# Mutating a nanobody against an ANTAR domain-containing protein

The target, from an Actinomycetota bacterium: MKSTHDDPTLPEDHDEIKREELEALEREVDGLKTALGTRTLIGKAIGLIIEREGVNETEAFEMLKTMSQHTNVRLRDVAARLAQEAQPAGKQEPEAPPP

The starting nanobody: QVQLQESGGGLVQAGDSLRLSCAASGRPFIYAPMGWFRQAPGKEREFVAGIHYSGRNTHYADFVKGRFTISRDNVKNTVYLQMNSLKPEDTAVYYCAAQQIPLGLGKEENYDYWGQGTQVTVSS

Computed backbone of the complex, before any changes:
Amino acid sequence: MKSTHDDPTLPEDHDEIKREELEALEREVDGLKTALGTRTLIGKAIGLIIEREGVNETEAFEMLKTMSQHTNVRLRDVAARLAQEAQPAGKQEPEAPPP
Amino acid sequence: QVQLQESGGGLVQAGDSLRLSCAASGRPFIYAPMGWFRQAPGKEREFVAGIHYSGRNTHYADFVKGRFTISRDNVKNTVYLQMNSLKPEDTAVYYCAAQQIPLGLGKEENYDYWGQGTQVTVSS
Repeated sequence: MKSTHDDPTLPEDHDEIKREELEALEREVDGLKTALGTRTLIGKAIGLIIEREGVNETEAFEMLKTMSQHTNVRLRDVAARLAQEAQPAGKQEPEAPPP
Repeated sequence: QVQLQESGGGLVQAGDSLRLSCAASGRPFIYAPMGWFRQAPGKEREFVAGIHYSGRNTHYADFVKGRFTISRDNVKNTVYLQMNSLKPEDTAVYYCAAQQIPLGLGKEENYDYWGQGTQVTVSS
């Protein structure tokens, strides 16, 4: 139903703009969640490397980067494979990540 | 290509010792865990021992504990398996293997590169 209050914007048009703004914000939130997830995976991988190899955090990060460069696998994907090894007991055996 | 070459196999008597070597060549292994597996005739290949890059972390199959020792020399890109107190049950082809990405040592599916194997035969 159109409004007659000298405002050409209809209630439906206002709701459409608000919905588009929500969708744009959702995309931004999803991007931030992806970035946070990647950082979390990298942090887990660094911790595993420190524990297994007895190196410091800087060395572990360099090892992770070097693995990525030499395997031609994205850093996040190397980290994800390493992080799967730390999953709690009782989970179904994880599938191997792609190289 | 990465290539793995085992050596040191042979025929020995029960109670003897034997040292296997595995040399890696081709593109350098960067931080690769290494492992030994074995396959006796008519049996499935089984994990023997594994070692992470630093040499600090190792894992052994239950049947091996106390008799075999895995070690590595990262300057030579070589991994070793010292096998003591050998038994006829240890007769098998021994395979060297390497992981492209450092994962768990005891899972065969984590190893991406494999050598051709070296025969170890232990007679009574």

The site is mostly helical. It includes the target's charged E51, R52, E53, R81 and E85, its nonpolar L48, I49, M63, M67, V78 and L82, and its polar T66, H70 and T71, with G54 and V55 in a loop.

Every structure and outcome here is computed, and nothing has been measured. Numbering is sequential along each chain, with no antibody scheme. Mutations are always in the binder, and each mutant is compared with the parent, the best design so far.

## 1. Y31N, Y53L, S54G

Two tyrosines, in CDR1 and CDR2, lose their rings, and CDR2's S54 loses its side chain. The starting design has no reliable pose, so their contacts are unknown. The predicted call: binding is down. The mutant has no reliable pose either, leaving the decline unexplained, and the parent stays.

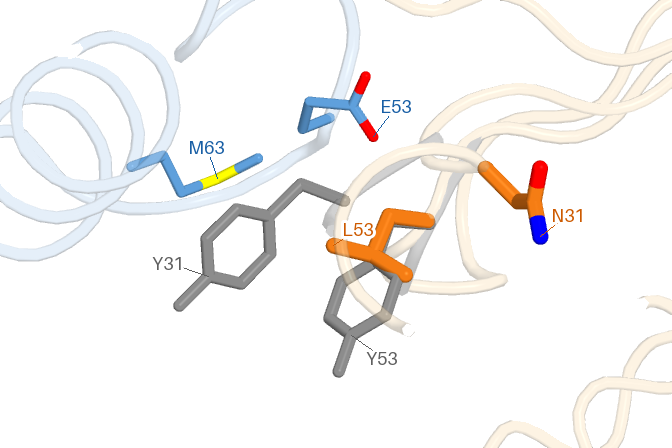
Y31N and Y53L near target E53 and M63, with the parent laid onto the mutant's pose (old side chains gray, new ones orange, target residues blue). The close-ups each come from a single predicted structure, whose polar contacts are dashed; the text goes by what most predictions agree on, which may be fewer bonds.

## 2. S54Y, K107H

CDR2 gains a ring and CDR3 trades lysine for histidine, with no known contacts at either position. Under these mutations, the modelled interface becomes neither stronger nor weaker. The pose remains uncertain, and the parent stays.

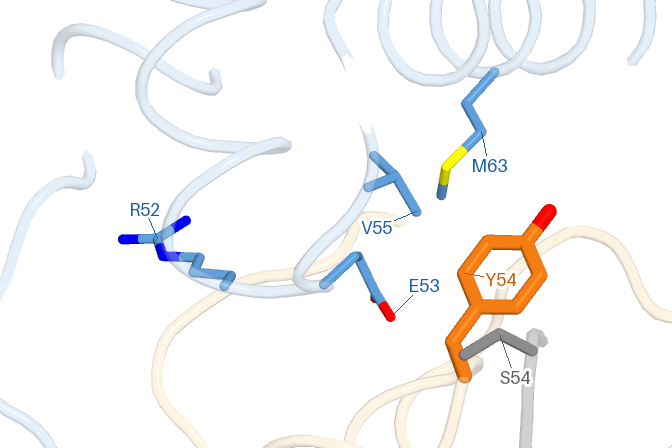
S54Y near target R52, E53, V55 and M63.

## 3. Y53W, P102H, G104I

CDR2's Y53 grows, while CDR3 gives up a proline and a glycine, all without known partners. If we introduce these mutations, we expect tighter binding. A pose emerges, with backbone hydrogen bonds from W53, H102 and I104 to target E53, R52 and E85, respectively. H102 also rests against target M67, and I104 against E85. Replacing rigid proline and flexible glycine may reshape CDR3, but no single mutation can take the credit. This becomes the parent.

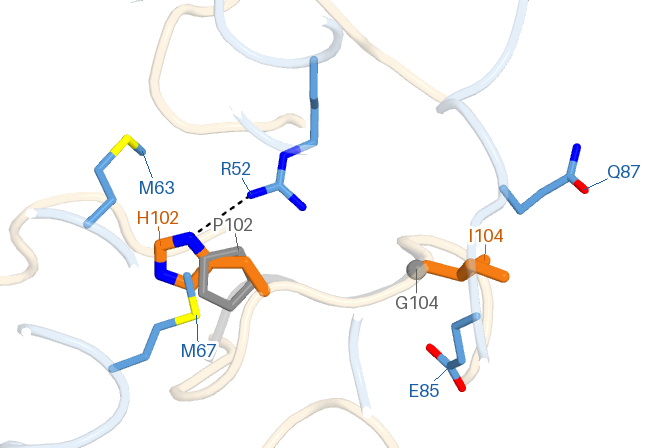
P102H and G104I near target R52, M63, M67, E85 and Q87, with the parent laid onto the mutant's pose.

## 4. L103F, N110Y

In CDR3, L103 lies against target R81, L82 and E85, and N110 hydrogen-bonds to E85. The computed call: binding is down. The pose becomes unreliable, perhaps because the rings crowd this patch or the asparagine's bond is missed. We keep the parent.

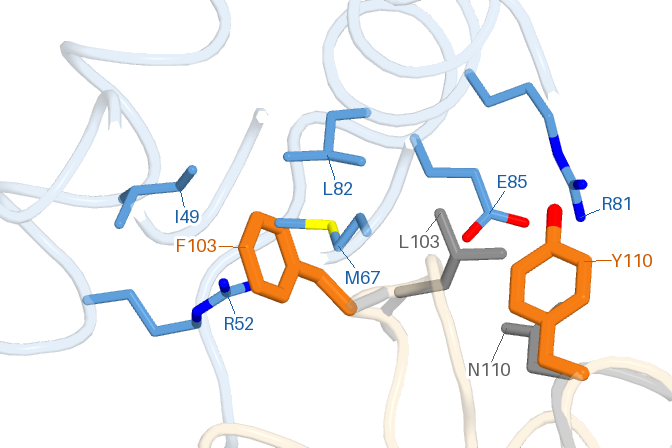
L103F and N110Y, laid onto the parent's pose, near target I49, R52, M67, R81, L82 and E85.

## 5. I30D, H52Y

CDR1's I30 has no consistent partner, while CDR2's H52 leans on target R52. Under this pair, the interface is predicted to become stronger. The pose shifts: Y52 covers target R52 and E53, D30 grazes T66 and H70, and binder N57 gains a hydrogen bond to the target's E51 backbone. Tyrosine's longer reach plausibly helps, though D30 may contribute. Both are carried forward.

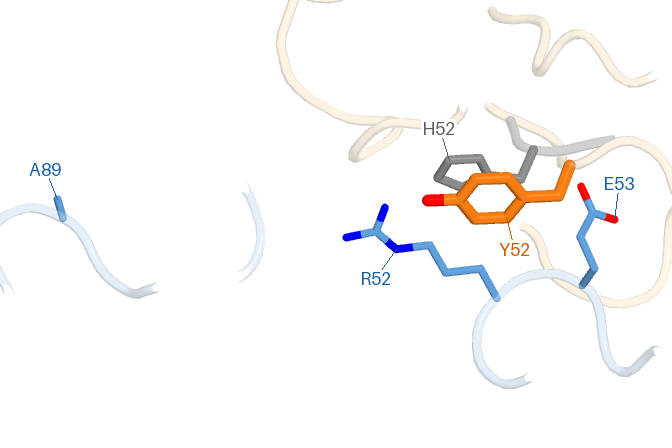
H52Y near target R52, E53 and A89.

## 6. D30R, Y52G

D30, at the edge of target T66 and H70, reverses charge, and Y52 gives up the ring lying on R52 and E53. With these, we expect looser binding. R30 only brushes target T66, and G52 hardly reaches E53. The pose moves, and binder N57 loses its bonds to the target backbone, suggesting that the ring helps seat CDR2. The parent stays.

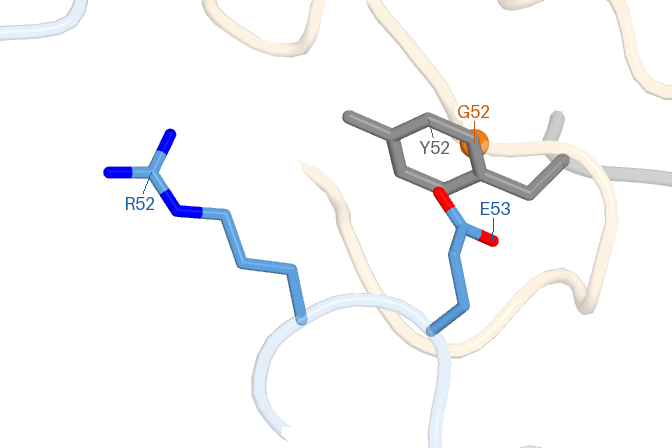
Y52G near target R52 and E53.

## 7. D30Q, R56T, N57W

D30 skims target T66 and H70. In CDR2, R56 hydrogen-bonds to the backbone of target G54, and N57 to that of E51 and R52. The predicted call: binding is sharply down. No reliable pose survives. Shorter threonine and bulky tryptophan probably cannot reproduce those bonds, though the mutations' effects are inseparable. We keep the parent.

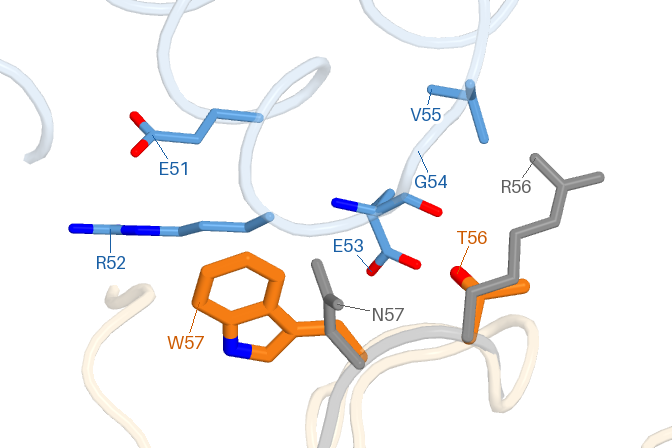
N57W and R56T, laid onto the parent's pose, near target E51, R52, E53, G54 and V55.

## 8. S54T, Q100N

S54 hydrogen-bonds with the backbone and side chain of target E53, while CDR3's Q100 touches T71. Under these mutations, the modelled interface becomes stronger. T54 keeps the bonds and adds packing against E53, and N100 still meets T71. Threonine's extra methyl is a plausible cause, though it is not tested alone. This is the new parent.

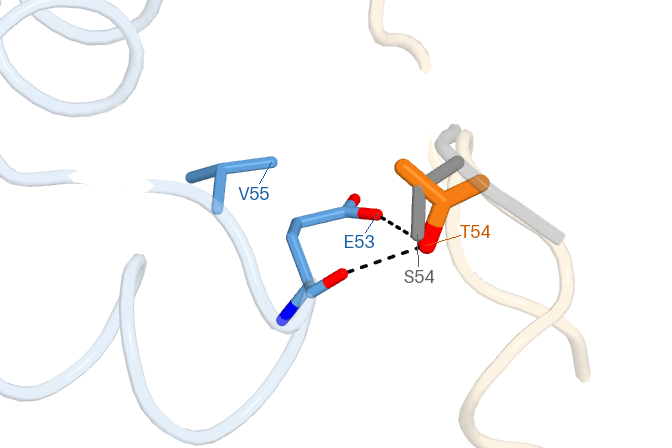
S54T near target E53 and V55.

## 9. I101L, K107R

CDR3's I101 nestles against target V78, R81 and L82, and K107 grazes E85. If we introduce this pair, we expect looser binding. L101 trades target L82 for T71, and R107 just reaches Q92. As the pose shifts, binder H102 moves from target E53 to E85, and N100 leaves T71. With gains and losses mixed, the cause is unclear. The parent stays.

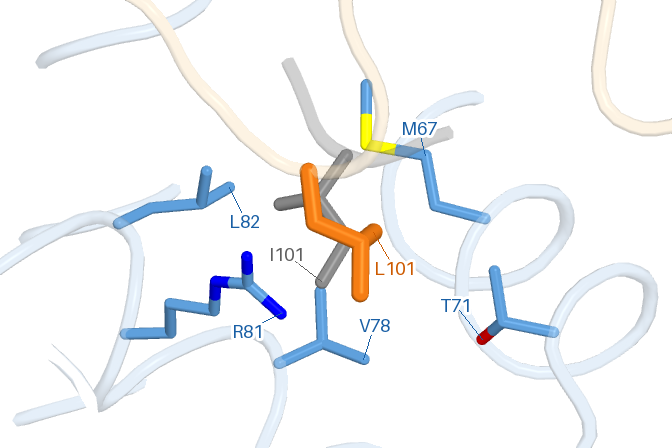
I101L near target M67, T71, V78, R81 and L82.

## 10. I101L, N110K

The same change to I101, on target V78, R81 and L82, now accompanies replacement of N110, which bonds to E85. The computed call: binding is flat. L101 reaches target M67, T71, V78 and R81, while K110 scarcely meets E85. In the shifted pose, binder H102 bonds to target R81 and E85, but N57 loses its bond to E51. These changes may cancel, and the parent stays.

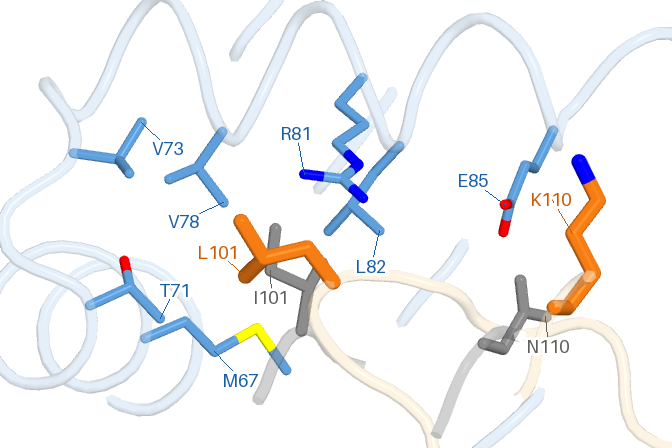
I101L and N110K near target M67, T71, V73, V78, R81, L82 and E85.

## 11. Y31Q, L103Y

Y31 rests on target M63 and T66, and L103 on R81, L82 and E85. Under these mutations, the predicted interface is about as strong as before. Both replacements keep their partners, and binder W53 picks up target M63. Position 103 can apparently hold a ring, so bulk alone may not explain mutant 4. We keep the parent.

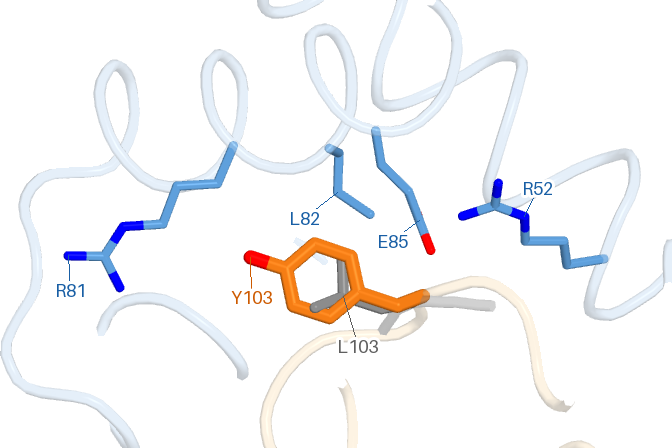
L103Y near target R52, R81, L82 and E85.

## 12. Y52W, W53V, I101V

Y52 covers target R52 and E53, W53's backbone bonds to E53, and I101 contacts V78, R81 and L82. With these mutations, we expect looser binding. W52 keeps its partners, and V53 retains the bond while touching target E53 and M63. V101 holds only L82. That lost packing may matter, but so may either CDR2 change. The parent stays.

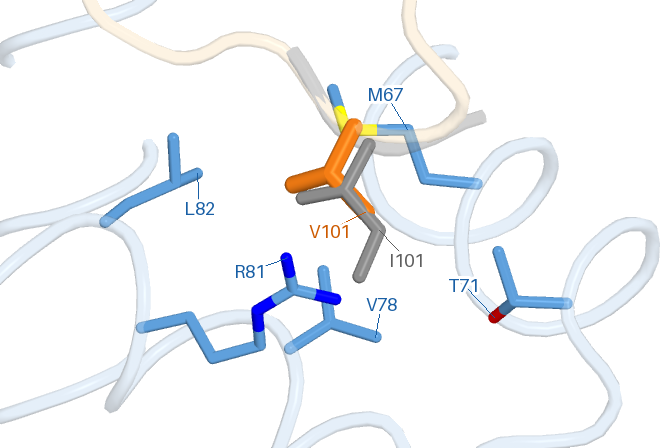
I101V near target M67, T71, V78, R81 and L82.

## 13. I101V, H102Q

I101, against target V78, R81 and L82, shrinks again. H102 bonds to target R52 through its backbone and E53 through its side chain, and touches M67. The predicted call: binding is flat. Q102 preserves those bonds, and V101 reaches V78 and L82. Binder Y52 gains a bond to target R52, perhaps offsetting N57's lost bonds. Valine seems tolerable here, so it may not explain mutant 12 alone. The parent stays.

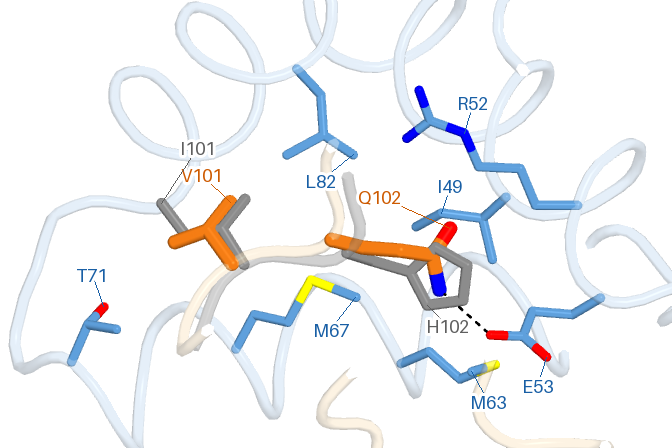
H102Q and I101V near target I49, R52, E53, M63, M67, T71 and L82.

## 14. N57S, L103W

N57 bonds to the backbone of target E51 and R52, while L103 sits on R81, L82 and E85. Under this pair, the modelled interface becomes weaker. S57 loses the E51 bond and W103 loses L82. Serine may be too short, or tryptophan too large. We keep the parent.

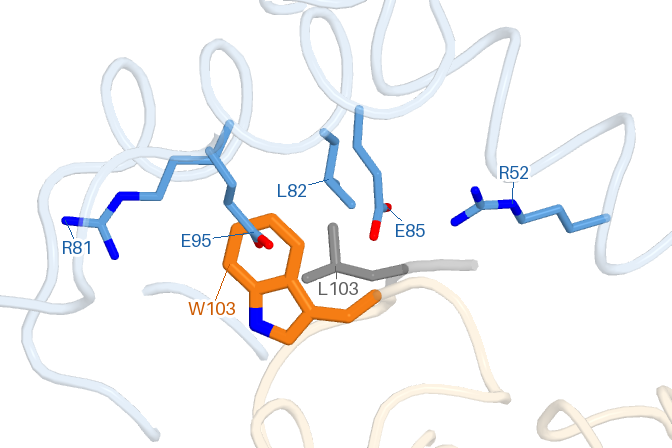
L103W near target R52, R81, L82, E85 and E95.

## 15. P28I, I101L, N110K

CDR1's P28 grazes target H70, I101 lies on V78, R81 and L82, and N110 bonds to E85. If we introduce these mutations, we expect tighter binding. L101 and K110 make the same contacts as in mutant 10, and I28 has no consistent partner. In the shifted pose, binder Y31 moves to target M67, W53 meets M63, and D30 settles against H70. Only P28I separates this design from mutant 10, so removing proline appears to help indirectly, perhaps by freeing CDR1. All three are carried forward.

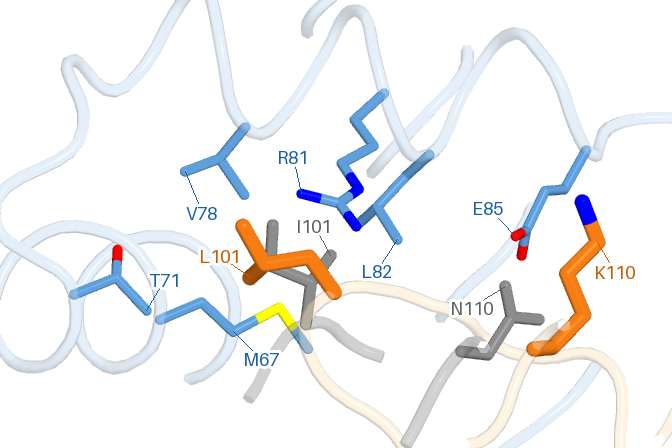
I101L and N110K near target M67, T71, V78, R81, L82 and E85.

## 16. L105F, K107N, K110R

In CDR3, L105 and K107 have no lasting target contacts, and K110 brushes target E85. The computed call: binding is sharply down. F105 and N107 find no steady partners. R110 forms a salt bridge with target E85 but also approaches positively charged R81. The pose shifts, and binder R27, Y31 and W53 lose target H70, M67 and M63, respectively. Repulsion or a reshaped CDR3 could outweigh the salt bridge. The parent stays.

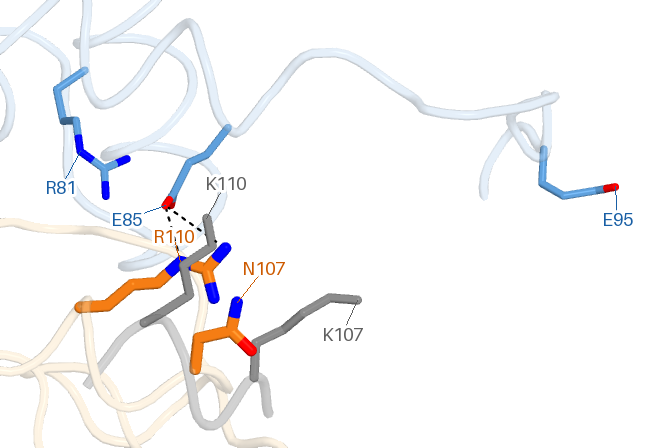
K110R and K107N near target R81, E85 and E95.

## What this target wants

Mutant 15 is the best design, predicted to bind far better than the start, with moderate confidence in its interface.

Its sequence: QVQLQESGGGLVQAGDSLRLSCAASGRIFDYAPMGWFRQAPGKEREFVAGIYWTGRNTHYADFVKGRFTISRDNVKNTVYLQMNSLKPEDTAVYYCAAQNLHLILGKEEKYDYWGQGTQVTVSS

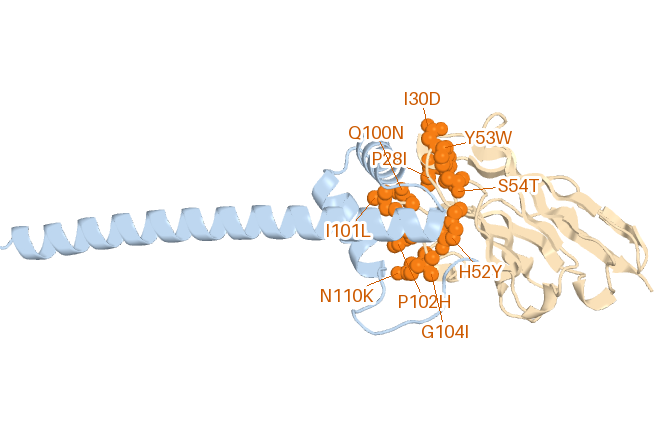
The whole final complex, target pale blue and binder pale orange, with side chains that differ from the start as orange spheres.

In CDR2, the predictions favor tyrosine at 52 against target R52 and E53, tryptophan at 53 beside M63, and threonine at 54 bonding to E53. Polar R56 and N57 supply bonds to the target backbone.

In CDR3, they favor aliphatic side chains around a polar one. L101 meets target M67, T71, V78 and R81, L103 meets L48, I49 and L82, and I104 lies on E85, while H102 bonds to R81 and E85. In CDR1, they favor isoleucine over proline at 28, with R27 and D30 against target H70 and Y31 on M67.

The predictions argue against glycine at 52, replacing R56 and N57 together, and arginine at 110 near target R81. Rings at 103 bring no predicted gain. Each of these cautions comes from combined mutations, so none is pinned to a single change.